# Designing a nanobody against a Chryseobacterium DUF6759 protein

Target, a DUF6759 domain-containing protein from Chryseobacterium (possibly a single domain of it): MNPAAQTEREYQALIKTYKPETTDVLNSLLNDSSNSPNVSVSVENKSNCNMVLTISGNNYFKKIPIAANKTGSAMVPKNQNYNLSGMLCNSVYQKTKYIAGSFSIKLSN

Starting nanobody: EVQLVESGGGLVQTGDSLRLSCAASGSISGILVSAWFRQAPGKQRELVARVFSDGETSYADFAKVRFTISRDTAKQTVYLQMSSLRPEDTAVYYCAVIRNFNLYWGQGTQVTVSS

The two are predicted to dock like this:
Amino acid sequence: MNPAAQTEREYQALIKTYKPETTDVLNSLLNDSSNSPNVSVSVENKSNCNMVLTISGNNYFKKIPIAANKTGSAMVPKNQNYNLSGMLCNSVYQKTKYIAGSFSIKLSN
Amino acid sequence: EVQLVESGGGLVQTGDSLRLSCAASGSISGILVSAWFRQAPGKQRELVARVFSDGETSYADFAKVRFTISRDTAKQTVYLQMSSLRPEDTAVYYCAVIRNFNLYWGQGTQVTVSS
Repeated sequence: MNPAAQTEREYQALIKTYKPETTDVLNSLLNDSSNSPNVSVSVENKSNCNMVLTISGNNYFKKIPIAANKTGSAMVPKNQNYNLSGMLCNSVYQKTKYIAGSFSIKLSN
Repeated sequence: EVQLVESGGGLVQTGDSLRLSCAASGSISGILVSAWFRQAPGKQRELVARVFSDGETSYADFAKVRFTISRDTAKQTVYLQMSSLRPEDTAVYYCAVIRNFNLYWGQGTQVTVSS
């Protein structure tokens, strides 16, 4: 099974139980409070394939299903390093980022 | 790109009403939240009111009774109706939207409430 097919299986399984953090992310973007312990991460999937984004950091791990041509988002504890990874169709995406404020990225294939 | 233009500010007296408008143009599909903020001299910018794309609204405590946010989707315009204005409402009022989880700001409109 190729990586894109494995990703699609994982996506379909994850979407059955995933609870979006959309309201919390929107409130965080509007409030921009330096006193909040969490900030938002938003990732736009500009591909025609569903993807699963893995966000891992110190005492934090989450997998986010992101449909083709849609944006996924989550709240993460601020002021630490994160590894962001996933398959964008048949391409590997991986980035290490210190996140101290709201972070947004667009991924395309 | 979303462009936001606020209007309706001005100098008014305590007790007056004023309606602010925020016209959105450009790439306006995918707006998830529209909001009004204000910033008084020497203070941090603070949320006044917001409306989600499904029509649900929320307000800061100081605004709950006296201010109303509304949206005209045909005109792509968001309004802030302010009543019973007080000198402490004096501020630059900013329109903001979140489109595809990116925050966009207008240039602001001055509201000055004299006693």

Numbering runs sequentially along each chain, rather than following an antibody scheme. All structures were computer models, and all binding effects were predicted from them, not measured.

The site combined a hydrophobic helical patch on the target (Val25, Leu26, Leu29, Leu30) with polar residues on neighboring strands. The nanobody's Leu32, Val33, Phe37, Arg50, Phe52 and Ile98 covered the patch, and its Phe101 reached from there to the strands. Binder Arg50 and Asn102 hydrogen-bonded to target Asn27 and Ser104, respectively. Each mutant was built on, and compared with, the template, meaning the best design so far.

## 1. F52V + F101W

In the computational screen, F52V + F101W was predicted to weaken binding greatly. Binder Phe52 in CDR2 had rested on target Leu26, while Phe101 in CDR3 spanned helix and strands. The mutant could not be placed reliably. Valine may have been too short, or tryptophan too bulky.

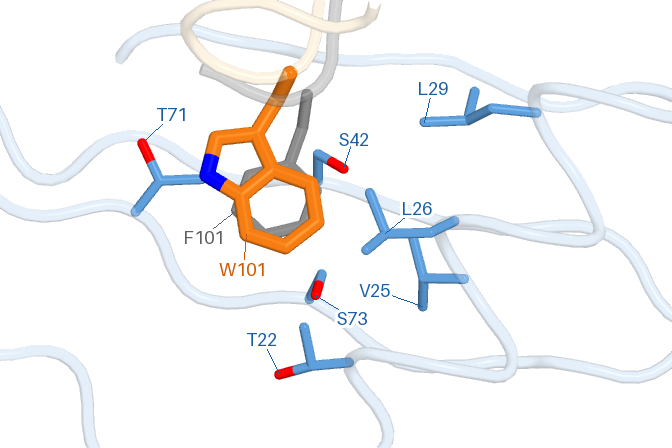
F101W near target Val25, Leu26, Leu29 and Ser73, with the old side chain gray, the new one orange and target residues blue. Each close-up shows one of several predicted models, with close polar atoms joined by dashes; some don't hold up in repeat predictions, and the text doesn't count them.

## 2. G30N + V33L

The computed effect of G30N + V33L on binding was favorable. In CDR1, Leu33 kept valine's contacts with target Leu26 and Leu30, and position 30 still made no lasting contact. Elsewhere, binder Asn100 gained a hydrogen bond to target Glu44, which may have helped. This mutant became the template.

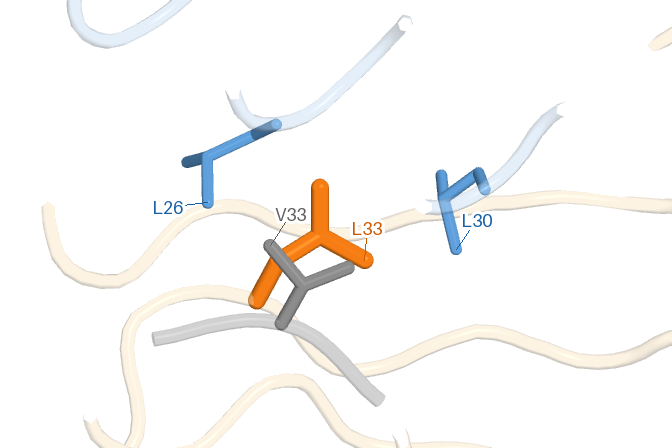
V33L beside target Leu26 and Leu30.

## 3. L33A + N102Q

The L33A + N102Q mutant's predicted affinity was higher than the template's. Ala33 gave up leucine's packing on target Leu26 and only grazed Leu30, so bulk there appeared dispensable. In CDR3, Asn102 had lost its steady contact, whereas the longer glutamine just reached target Ser104. These small contacts did not clearly explain the gain. Both substitutions were carried forward.

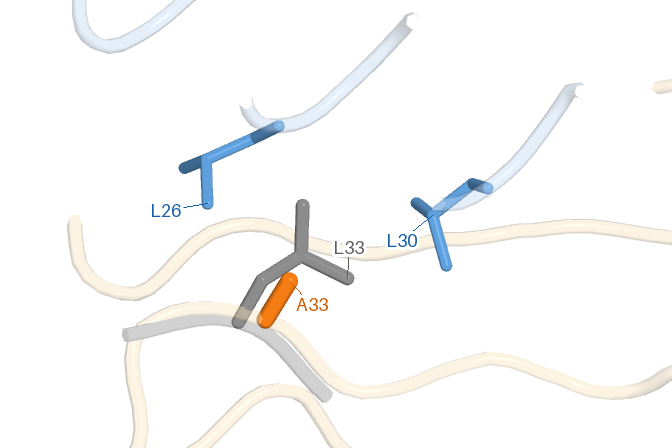
L33A beside target Leu26 and Leu30.

## 4. I98F + F101L

As I read the models, I98F + F101L was a large loss for binding. Binder Ile98 in CDR3 had nestled against target Leu26, Leu29 and Leu30. No dependable pose emerged, suggesting that moving the aromatic ring from 101 to 98 did not preserve the fit.

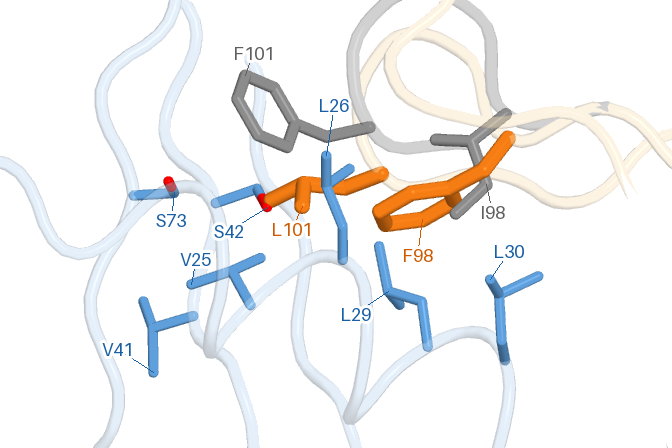
F101L and I98F laid onto the template's pose, near target Val25, Leu26, Leu29 and Leu30.

## 5. F101N + L103W

The computed verdict on F101N + L103W was sharply reduced binding. Binder Phe101 had covered target Thr22, Val25, Leu26, Thr71 and Ser73, while Leu103 in CDR3 only brushed Leu29 and Leu30. The mutant's placement was uncertain, but a small amide seemed a poor replacement for that broad ring.

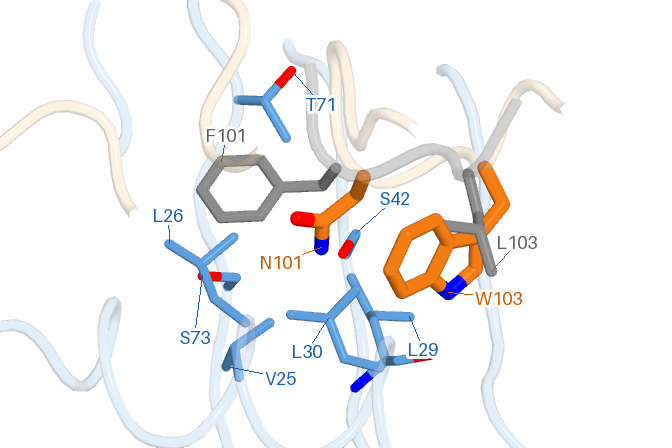
F101N and L103W laid onto the template's pose, near target Val25, Leu29, Leu30 and Ser73.

## 6. L32I + L103F

In the screen, L32I + L103F was predicted to weaken binding severely. Binder Leu32 in CDR1 had lain against target Leu26, with Leu103 at the patch's edge. Both replacements were hydrophobic, yet the complex could not be modelled convincingly, so shape may have mattered too.

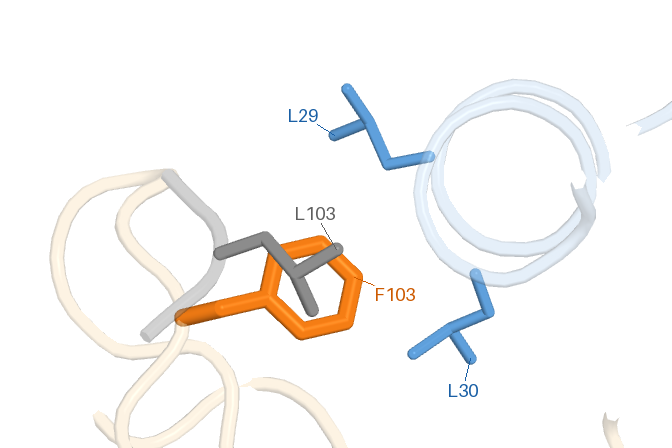
L103F beside target Leu29 and Leu30.

## 7. L32F + I98L + F101N

The predicted effect of L32F + I98L + F101N was strongly unfavorable. All three original side chains had touched target Leu26, and altering them together may have undone the packing around it. With no trustworthy pose, the cause stayed open.

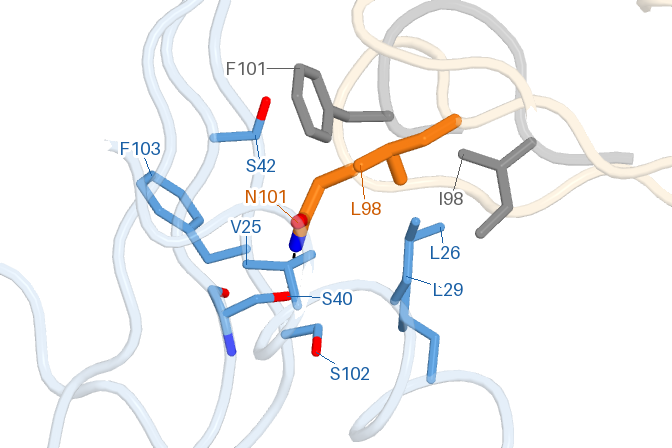
F101N and I98L near target Val25, Leu26, Leu29 and Ser42.

## 8. L32F + F52Y

The L32F + F52Y mutant's expected affinity was far below the template's. Both binder positions had packed against target Leu26, and the mutant found no convincing orientation. A new ring at 32 may have crowded the site, or tyrosine's hydroxyl may have lacked a partner.

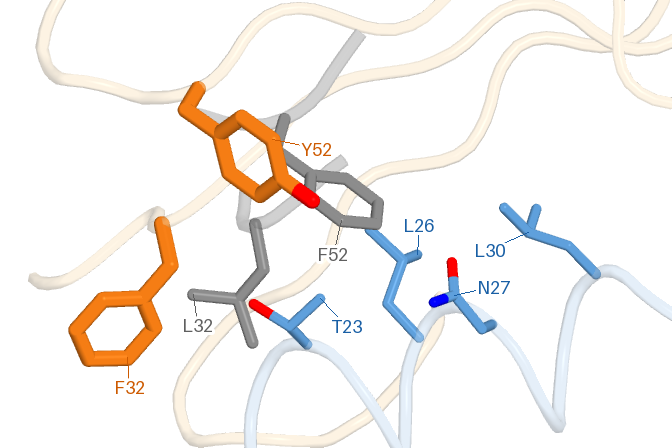
F52Y and L32F near target Thr23, Leu26, Asn27 and Leu30.

## 9. L32I + F52L

I took L32I + F52L to be a large predicted loss for binding. Both new side chains still met target Leu26, and binder Leu52 also reached Thr23. The contacts therefore did not explain the loss; touching the same residue need not mean fitting it equally well.

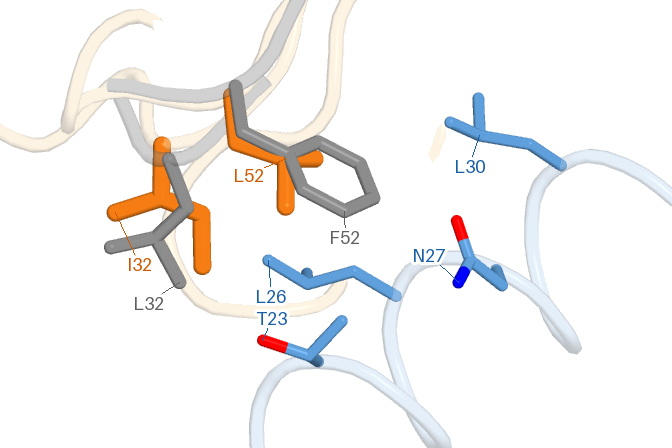
F52L and L32I near target Thr23, Leu26, Asn27 and Leu30.

## 10. A35T + I98V

The modelled verdict on A35T + I98V was greatly reduced binding. Binder Ala35 in CDR1 had lightly touched target Leu30, which Ile98 also covered. The pose became unreliable. Threonine brought a hydroxyl toward a hydrophobic surface and valine removed a carbon, either of which might have hurt.

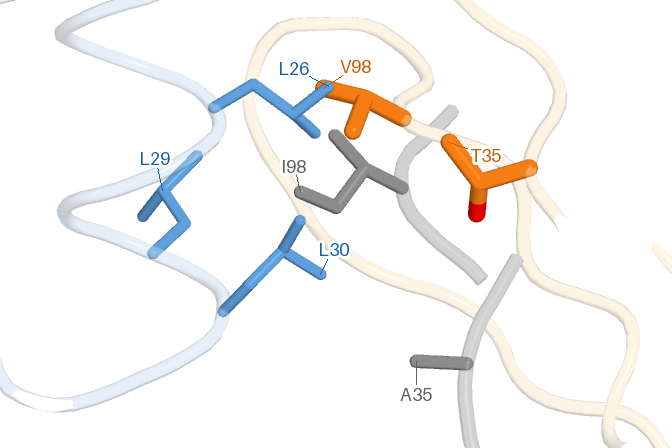
I98V and A35T near target Leu26, Leu29 and Leu30.

## 11. S34M + E56D + R99E

In the screen, S34M + E56D + R99E was predicted to strengthen binding. These positions, one in each CDR, made no persistent target contact before or after, so any benefit was presumably indirect, perhaps through loop shape or charge. This mutant became the template.

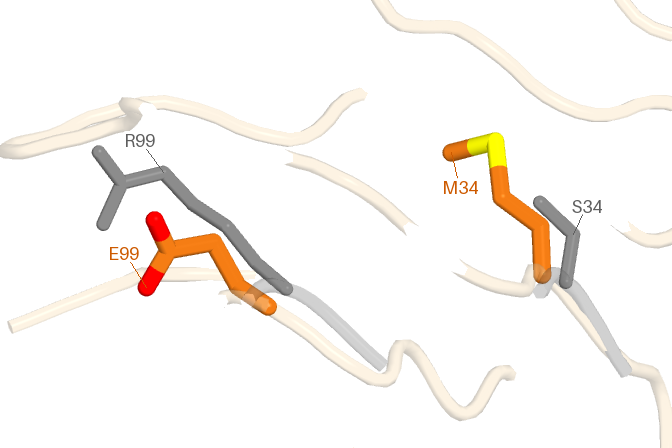
S34M and R99E, with no target residue close enough to be drawn.

## 12. L32M + R50I + F52N

The computed effect of L32M + R50I + F52N was strongly unfavorable. Binder Met32 still met target Leu26, and Ile50 in CDR2 kept arginine's contact with Leu30. Asn52, however, lost phenylalanine's hold on Leu26, a plausible though unisolated cause.

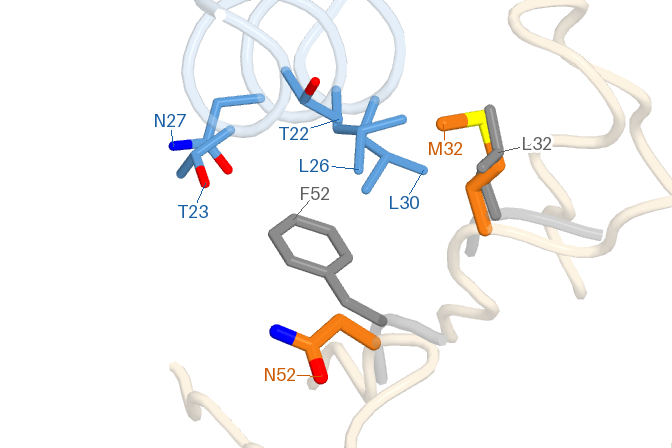
F52N and L32M near target Thr23, Leu26, Asn27 and Leu30.

## 13. R50H + F101I

The R50H + F101I mutant's predicted affinity was much lower than the template's. Binder Arg50 had packed against target Leu30, and Phe101 had bridged helix and strands. No pose was credible; both replacements were shorter and may have lacked the reach.

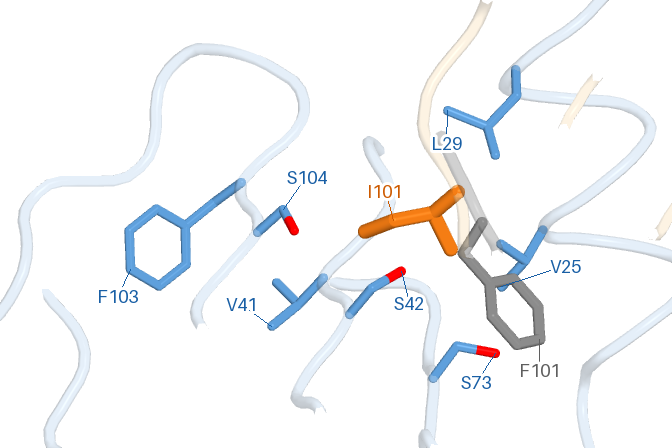
F101I laid onto the template's pose, near target Val25, Leu29, Ser42 and Ser73.

## 14. L32V + R50Y + F52L

To my eye, L32V + R50Y + F52L was a heavy loss for modelled binding. It shrank two side chains that had lain on target Leu26 and replaced the flexible arginine at Leu30 with a rigid ring. The binding geometry was unresolved, so no single substitution could be blamed.

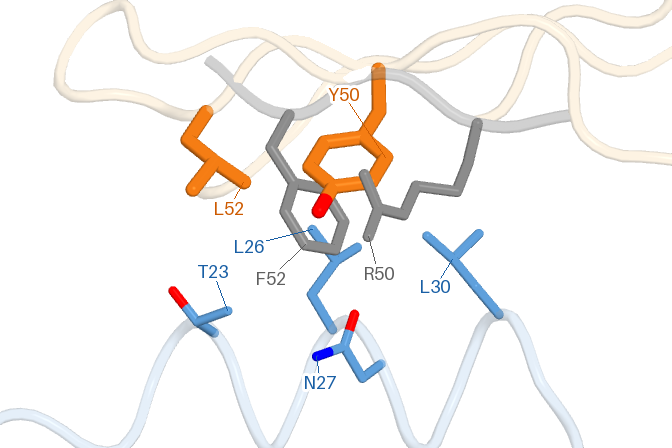
F52L and R50Y near target Thr23, Leu26, Asn27 and Leu30.

## 15. F101L + L103M

The predicted verdict on F101L + L103M was greatly reduced binding. Binder Leu101 kept only target Thr71, losing Thr22, Val25, Leu26, Ser42 and Ser73. Met103 packed more fully on target Leu29 and Leu30, and binder Phe52 picked up Leu30, but these gains apparently could not replace the ring.

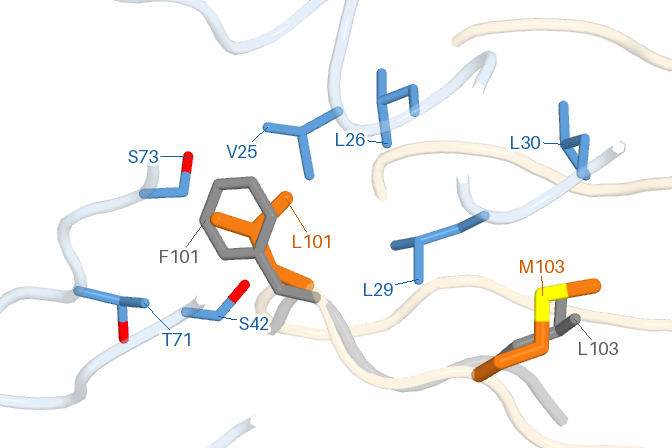
F101L and L103M near target Leu26, Leu29, Leu30 and Thr71.

## 16. I98V + F101T + Q102Y

In the screen, I98V + F101T + Q102Y was predicted to weaken binding drastically. It trimmed two CDR3 side chains that had covered the helix and replaced Gln102, which by then hydrogen-bonded to target Ser104. The mutant had no reliable placement, perhaps reflecting both changes in packing and a missing bond.

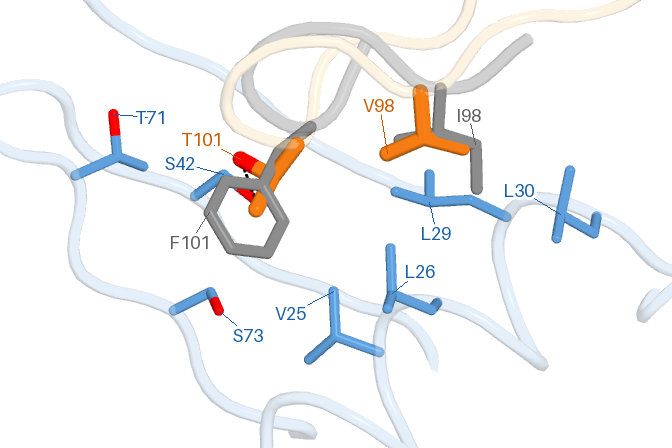
F101T and I98V near target Val25, Leu26, Leu29 and Leu30.

## 17. R50Y + I98F + F101L

The computed effect of R50Y + I98F + F101L was strongly unfavorable. Binder Arg50 and Ile98 had shared target Leu30, and Phe101 had extended to the strands. The complex again remained uncertain; added rings elsewhere seemingly did not compensate for the one removed.

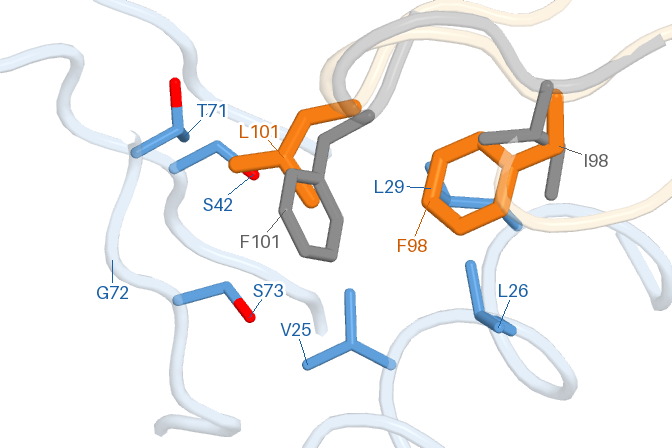
F101L and I98F laid onto the template's pose, near target Val25, Leu26, Leu29 and Ser73.

## What this target wants from a binder

Mutant 11 was best overall, with a confidently modelled interface and far better predicted binding than the start. It carried G30N + V33A + S34M + E56D + R99E + N102Q.

Final nanobody: EVQLVESGGGLVQTGDSLRLSCAASGSISNILAMAWFRQAPGKQRELVARVFSDGDTSYADFAKVRFTISRDTAKQTVYLQMSSLRPEDTAVYYCAVIENFQLYWGQGTQVTVSS

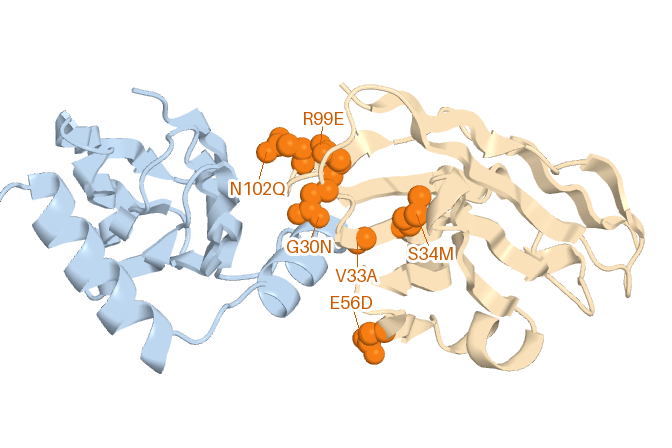
The final complex, with the target pale blue, the binder pale orange and side chains that differ from the start as orange spheres.

The predictions favored keeping the binder's hydrophobic core: Leu32 and Phe52 on target Leu26, framework Phe37 and the long Arg50 side chain on Leu30, and Ile98 across Leu26, Leu29 and Leu30. Phenylalanine was favored at binder position 101, where its flat ring linked the target helix to Ser42, Thr71 and Ser73. Alanine sufficed at 33.

At the polar rim, amides suited the models, with binder Asn100 hydrogen-bonding to target Glu44 and Thr71, and Gln102 to Ser104.

The predictions argued against resizing the core or making it more polar. Every mutant altering binder position 32, 35, 50, 52, 98, 101 or 103 fared far worse, although no substitution was tested alone. The predicted gains came from mutants that left those positions intact and changed their surroundings.